Tuning a nanobody against the exodeoxyribonuclease 7 small subunit

The starting design is a 114-residue nanobody that sits against the helices of the exodeoxyribonuclease 7 small subunit from Propionivibrio. Every structure and binding outcome here is computed, not measured.

Target: MAKPTSSTPETTPADADIPVADLSFEVALSELERLVRTMEEEQLPLETAIAAYRRGSELLGHCQQLLKEAEHKVQALENGILRDLDAPHGETR

Starting nanobody: QVQLVESGGGLVQVGGSLRLSCVVSGSVSIIIAMGWYRQAPGKRREMVADIFATGLILYAGSVKGRFTISRDNAKKTSYLQMNNVKPEDTGVYYCRLQDDEEYWGQGTQVTVSS

Predicted starting complex, target first:
Amino acid sequence: MAKPTSSTPETTPADADIPVADLSFEVALSELERLVRTMEEEQLPLETAIAAYRRGSELLGHCQQLLKEAEHKVQALENGILRDLDAPHGETR
Amino acid sequence: QVQLVESGGGLVQVGGSLRLSCVVSGSVSIIIAMGWYRQAPGKRREMVADIFATGLILYAGSVKGRFTISRDNAKKTSYLQMNNVKPEDTGVYYCRLQDDEEYWGQGTQVTVSS
């Protein structure tokens, strides 16, 4: 079975992985919540717990990035996106 | 309605192999994780393996190196390949699916005999 192409998921058709960066906020949050629940309810071996913590940190970072992007979109809408981007931007940047 | 259908359980000799399958039927929104749990006689239900949409796989220490979880997203199926089985692997194996909700299968008995 061939490895995934460069611009597509790094997975095979039968075992497709979704990169953390490609997750929607809701899906990323749900995986994070599942990981936390598993770490709380199960006695994981240390190396497994570290792997779960590491993935949880990735998911958290991704969720934070998506929230920041959403905040920017909301700010643009509240300020009249064209006015905010056009008028104030005339002040060099 | 979401249903999980396990198959592949049964009797297996010590040192042998068995492959469990779990097929998701019904409409699910997004499969965040699929996994296998087991309950041995006189013990609590414990995680055996989880596989997440992102490809993260978690194994219980007692099965790591012997069991392999995999999935086929197109068929909405997870597999648990059980190799070099031991008597302590005997128990009821439950398939688990996480989407917006958590779903469990009815369980399939695995009995390891000498």
């Amino acid at each position: 079975m061939a490895k995934p192409t460069s611009s597509t998921p790094e997975t095979t058709p039968a075992d497709a992985d979704i990169p953390v960066a490609d997750l929607s906020f809701e899906v990323a949050l749900s995986e994070l919540e599942r990981l936390v629940r598993t770490m709380e309810e199960e006695q994981l071996p240390l190396e497994t717990a570290i792997a779960a913590y590491r993935r949880g940190s990735e998911l958290l970072g991704h969720c934070q990035q998506l929230l920041k992007e959403a905040e920017h979109k909301v700010q643009a809408l509240e300020n009249g996106i064209l006015r905010d981007l056009d008028a104030p931007h005339g002040e060099t940047r | 309605q979401v249903q999980l259908v396990e198959s592949g359980g049964g009797l297996v000799q010590v040192g042998g192999s068995l492959r469990l399958s779990c097929v998701v039927s019904g409409s699910v929104s997004i499969i965040i994780a699929m996994g296998w749990y087991r309950q041995a006689p006189g013990k609590r239900r414990e995680m055996v393996a989880d596989i997440f949409a992102t490809g993260l796989i978690l194994y219980a220490g007692s099965v790591k190196g012997r069991f392999t979880i995999s999935r086929d997203n197109a068929k909405k199926t997870s597999y648990l390949q059980m190799n070099n089985v031991k008597p302590e692997d005997t128990g009821v194996y439950y398939c688990r699916l996480q989407d917006d909700e958590e779903y469990w299968g009815q369980g399939t008995q695995v009995t390891v005999s000498s």

Numbering runs sequentially along each chain, not by an antibody scheme. The nanobody's CDR2 residues F52, T54, L56 and L58 cover a patch that includes target L23, E31, L35, T48 and R55, while its Y37, D50 and R96 gather around target R34. From CDR1, I30 and I32 rest on target V27, S30 and E31, and framework R71 and N73 reach the target loop at A16 and D17.

Each step makes one replacement in the nanobody and is compared with the incumbent, the best design so far.

1. Against the target, L56->E is predicted to make for a far worse binder. This CDR2 leucine lies against target L35 and R55, and with glutamate the complex has no reliable pose. Pairing with the arginine might look attractive, but putting a charge against L35 probably costs more.

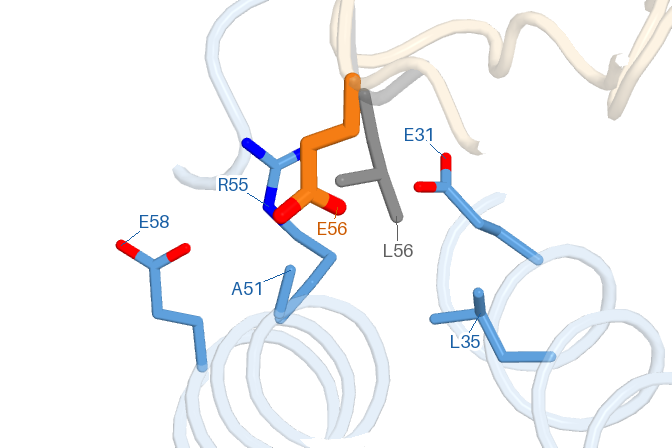
L56->E laid onto the earlier pose near target L35, A51 and R55, with the old side chain gray, the new one orange and target residues blue. Dashes in these pictures mark polar contacts in a single prediction; the discussion ignores those that don't recur across predictions.

2. After T54->Y, the predicted affinity is far lower. T54 nestles against target V20, L23 and E31 and hydrogen-bonds to target E31 and R55. The tyrosine variant cannot be placed with confidence, which suggests that the ring is too big for this niche.

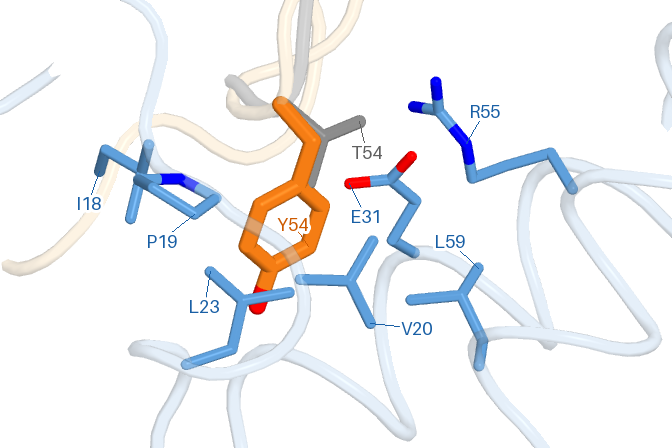
T54->Y laid onto the earlier pose, among target V20, L23, E31 and R55.

3. Under T54->R, modelled binding is far worse. Again no dependable pose emerges. Arginine could in principle pair with target E31, but it also brings positive charge toward target R55. Excess size is the simplest explanation covering both replacements here.

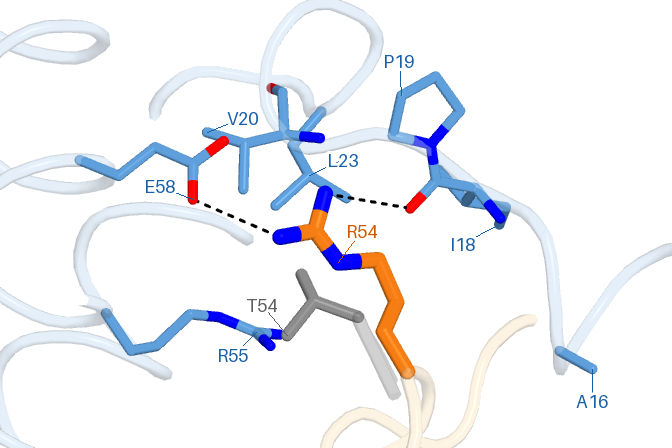
T54->R with target I18, V20, L23 and R55.

4. F52->R makes for a far worse binder in the prediction. The CDR2 phenylalanine rests on target E31, R34 and L35, whereas the arginine variant finds no convincing placement. A long cation is probably unwelcome between a leucine and another arginine.

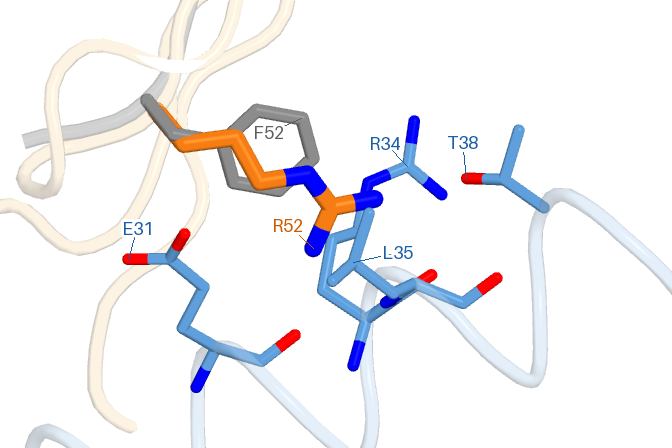
F52->R laid onto the earlier pose, beside target E31, R34 and L35.

5. After G55->A, the computed affinity is lower. The CDR2 glycine only grazes target D17 and R55. Alanine presses on that aspartate, while nanobody N73 gains contact with target D15 and nanobody E102 a salt bridge to target R34. These gains do not explain the decline; perhaps the turn needs a backbone shape that glycine adopts most easily.

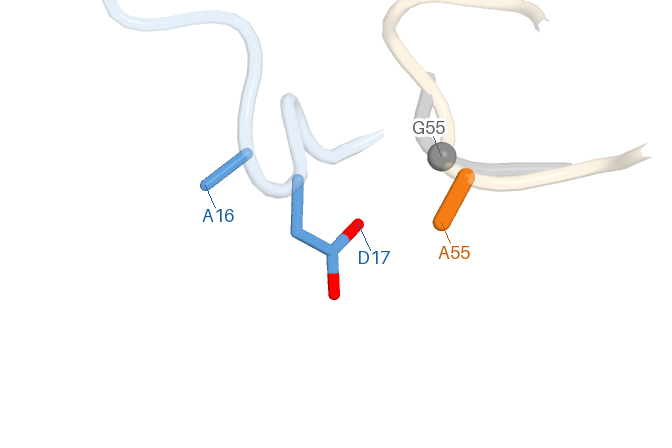
G55->A next to target A16 and D17.

6. Under G55->Y, predicted binding is far worse. Glycine's light touch on target D17 and R55 gives way to a complex with no trustworthy pose. If a methyl group is already a burden, a ring is plausibly a greater one.

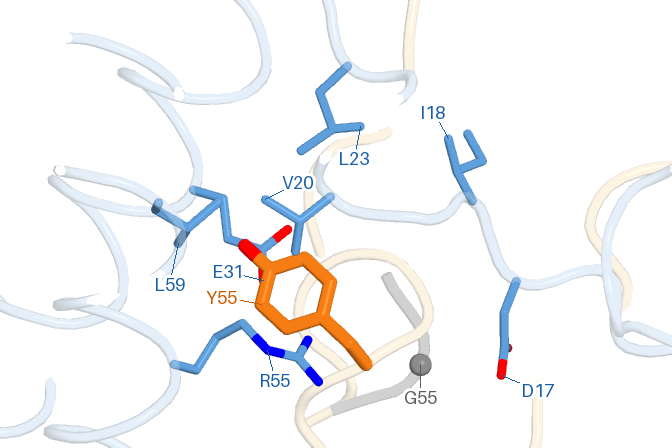
G55->Y laid onto the earlier pose, with target D17, I18, V20 and R55.

7. Against the target, Y59->W makes for a better predicted binder, and it becomes the incumbent. At this end of CDR2, tyrosine skims target P45 and T48, and tryptophan does little more, also brushing target L44. However, nanobody M47 and L58 now meet target T38, and L58 reaches target L35 too. The benefit may therefore be indirect, through better seating of the neighbours.

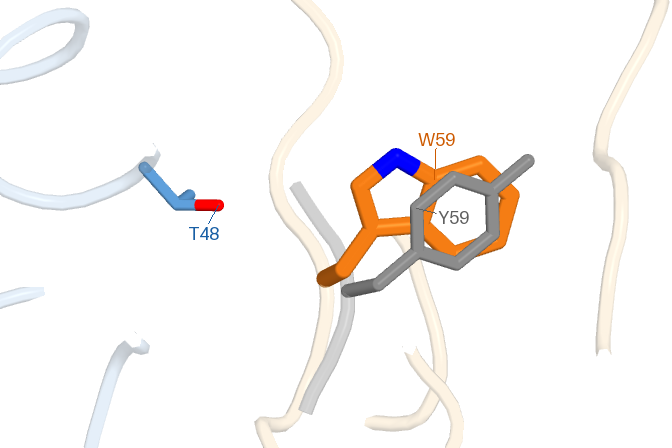
Y59->W near target T48.

8. After I32->V, the expected affinity is about the same, so isoleucine stays. Both side chains lie on target S30 and E31. Valine keeps the branch at the beta carbon, and the missing methyl group seems to matter little.

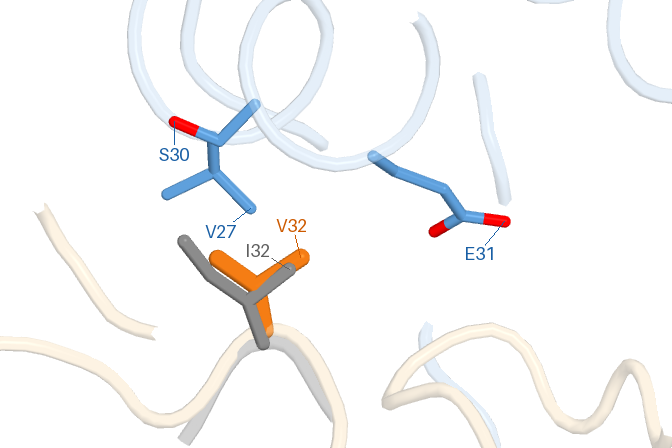
I32->V beside target V27, S30 and E31.

9. Under A53->L, modelled binding is better, and the replacement joins W59 in the incumbent. Alanine's backbone hydrogen-bonds to the backbone of target I18. Leucine keeps that bond and adds side-chain packing on the same residue. This hydrophobic contact likely outweighs the loss of nanobody I30's contact with target V27.

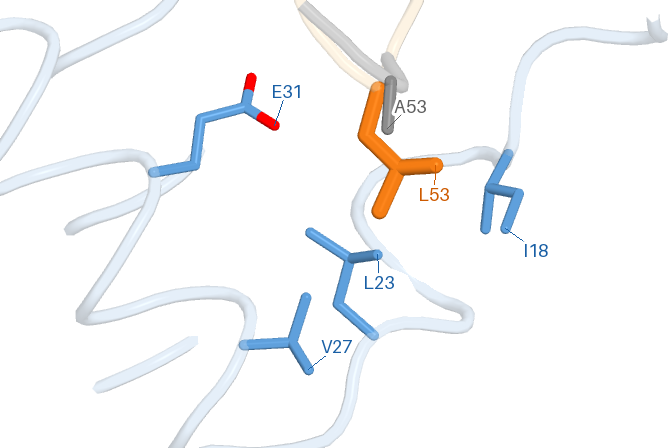
A53->L with target I18, L23, V27 and E31.

10. F52->V makes for an essentially unchanged binder in the model and is not kept. Valine retains target E31 but lets go of R34 and L35. Nanobody A33 moves onto target R34, I30 regains target V27, and the L53 backbone bonds to target E31 instead of I18. Nanobody L56 loses target L35, and R71 loses its salt bridge to target D17. The rearrangement appears to break even.

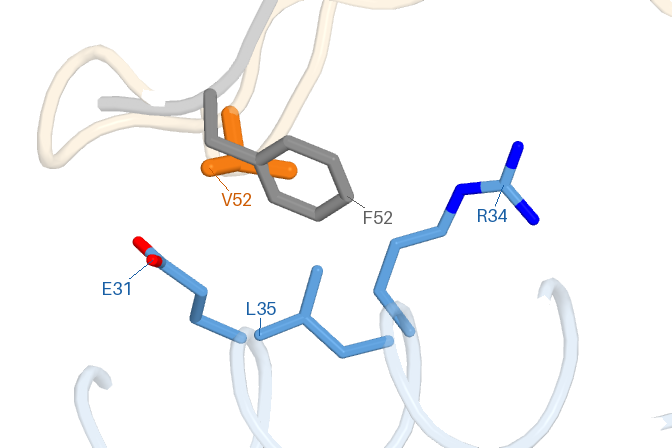
F52->V facing target E31, R34 and L35.

11. After I57->Y, the predicted affinity is about the same, and the incumbent stands. This CDR2 isoleucine has no lasting contact with the target, and tyrosine merely brushes target T48. The position probably contributes little either way.

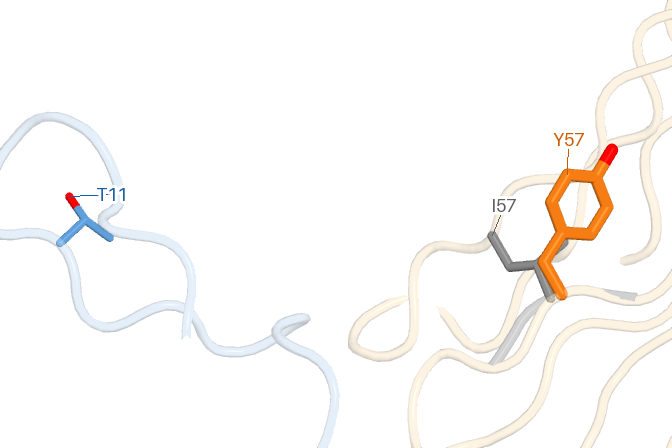
I57->Y shown with target T11.

12. Under F52->S, computed binding is essentially unaffected, so phenylalanine remains. Serine trades the ring's packing for a hydrogen bond to target E31. Nanobody I30, A33 and L53 pick up target V27, R34 and L23 respectively, while I32 loses target S30, and T54 loses target V20 and its hydrogen bond to E31. As with valine, the neighbours seem able to compensate for a smaller residue.

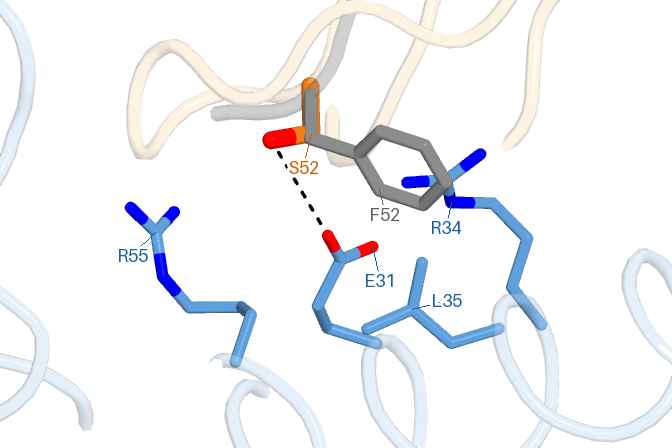
F52->S with target E31, R34, L35 and R55.

13. Against the target, G55->K is predicted to make for a worse binder. Lysine leans on target D17, which glycine hardly reaches, but forms no salt bridge. Nanobody R71 loses its own bridge to that aspartate, and L53 loses its backbone bond to target I18. All three replacements here fit the idea that this turn accommodates a side chain poorly.

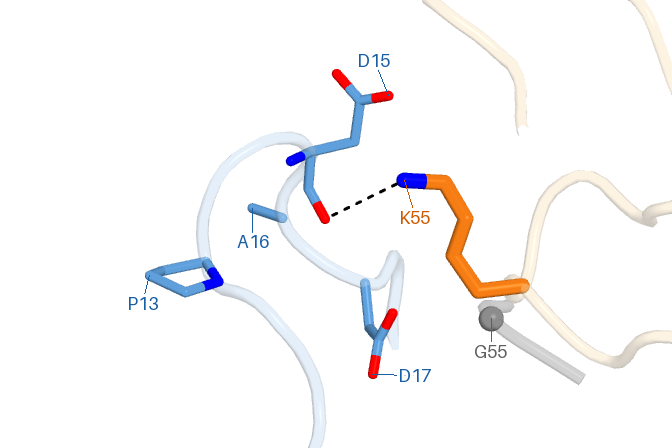
G55->K near target D15, A16 and D17.

14. After L53->V, the modelled affinity is about the same, and leucine is retained. Valine preserves both the backbone bond and the packing with target I18. Reaching that residue with a hydrophobic group seems to matter more than the group's exact shape.

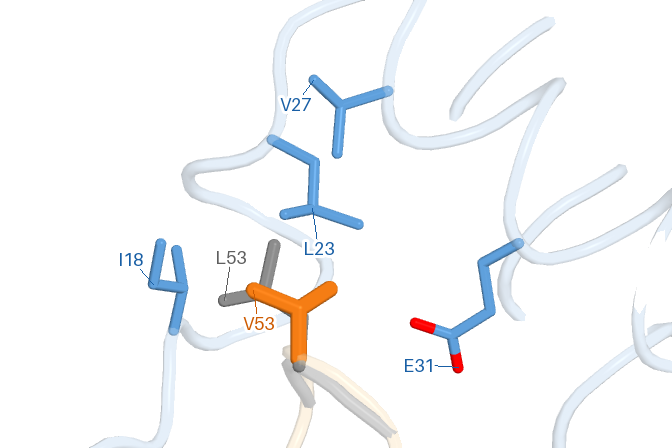
L53->V with target I18, L23, V27 and E31.

15. Under Q98->T, predicted binding is better, and the incumbent now carries W59, L53 and T98. The CDR3 glutamine simply lies against target R34, whereas threonine also hydrogen-bonds to it. Nanobody A33 closes onto the same arginine, and T54 gains a backbone hydrogen bond with target E31. A short side chain probably holds its hydroxyl in place at little cost in flexibility.

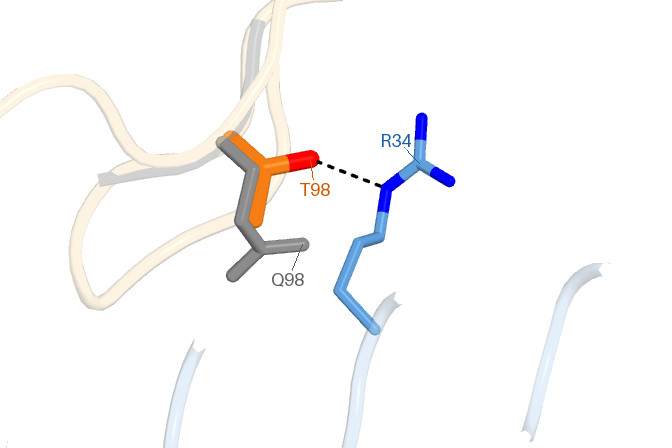
Q98->T beside target R34.

16. F52->W is expected to make for a far worse binder. Tryptophan touches the same target residues as phenylalanine, E31, R34 and L35, but T54's backbone bond with target E31 and L58's contact with target T38 disappear. Taken with the arginine, valine and serine results, this suggests a size limit near phenylalanine.

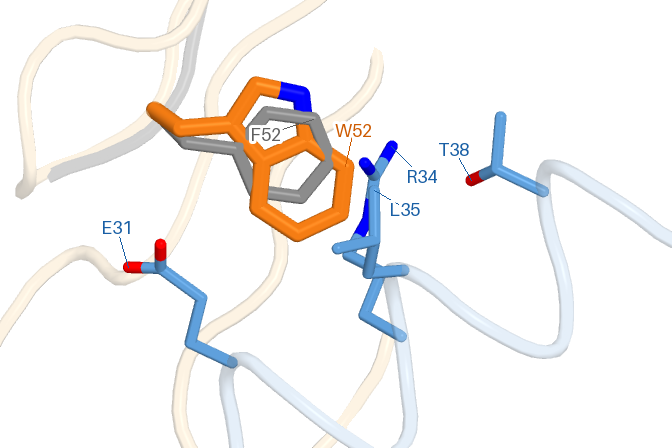
F52->W against target E31, R34, L35 and T38.

17. After I32->L, the computed affinity is far lower. In the incumbent, isoleucine spans target S30, E31 and R34, while leucine keeps only S30. Since the two are isomers and valine is tolerated, branching at the beta carbon is the likely requirement.

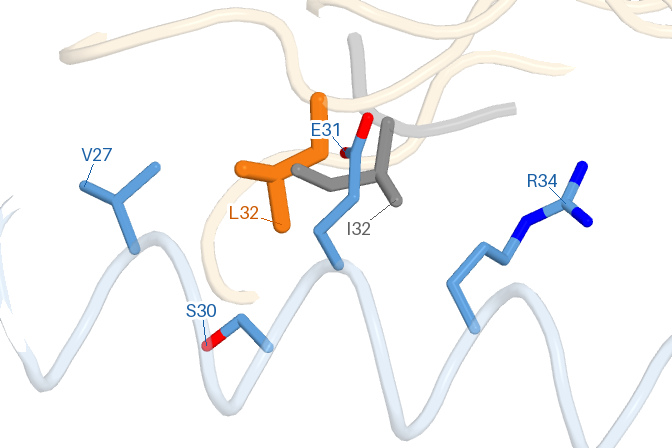
I32->L with target V27, S30, E31 and R34.

18. Under R96->Y, modelled binding is far worse. This CDR3 arginine lies against target R34 despite their shared charge. Tyrosine removes that repulsion and hydrogen-bonds to R34, as does nanobody Y37. But A33's packing and T98's hydrogen bond on that target arginine vanish, along with T54's backbone bond to target E31. R96 may help organise the site, so relieving the apparent charge conflict disturbs the arrangement around it.

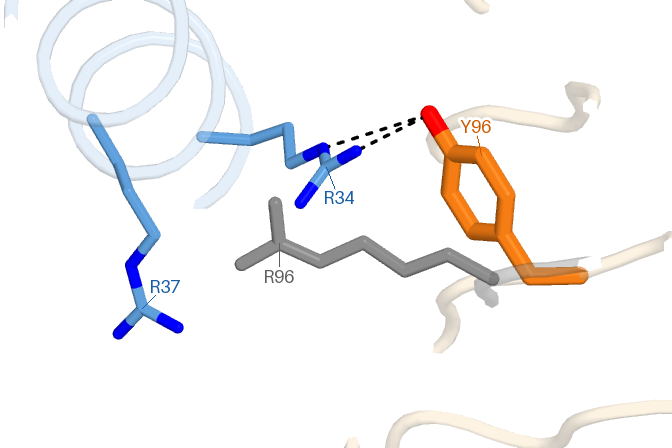
R96->Y near target R34 and R37.

The best design overall is the one from step 15, combining Y59->W, A53->L and Q98->T. It is predicted to bind far better than the start, with a confidently modelled interface.

Final nanobody: QVQLVESGGGLVQVGGSLRLSCVVSGSVSIIIAMGWYRQAPGKRREMVADIFLTGLILWAGSVKGRFTISRDNAKKTSYLQMNNVKPEDTGVYYCRLTDDEEYWGQGTQVTVSS

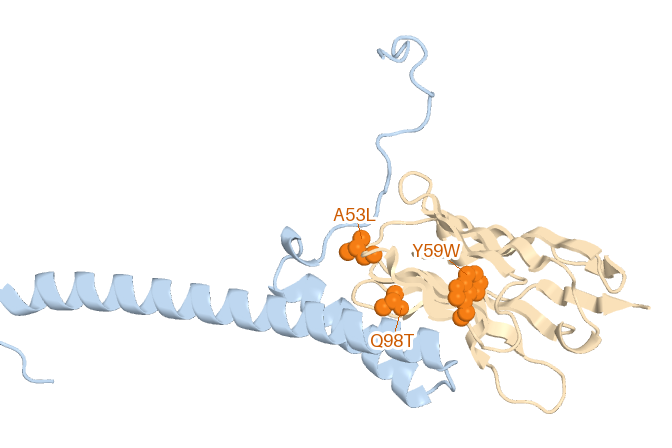
The whole final complex, with the target pale blue, the nanobody pale orange and the side chains that differ from the start as orange spheres.

So what does this target want? The predictions favor a close-fitting surround for target R34: salt bridges from nanobody D50 and E102, a short hydrogen-bonding residue such as threonine at 98, and packing from A33 and R96. Beside that, they favor a beta-branched residue at nanobody position 32, against target S30 and E31.

In CDR2, they favor leucine or valine at 53 to reach target I18, a compact threonine at 54 bonding to target E31 and R55, and glycine at 55. Leucines at 56 and 58 cover the target surface around L35, T38, A51 and A52, apparently helped by tryptophan at 59. Position 52 accepts phenylalanine, valine or serine, and 57 appears permissive.

The predictions argue against bulk at nanobody positions 52 and 54, a side chain at 55, negative charge at 56, leucine at 32, and trading R96 for tyrosine just because it sits beside a like charge.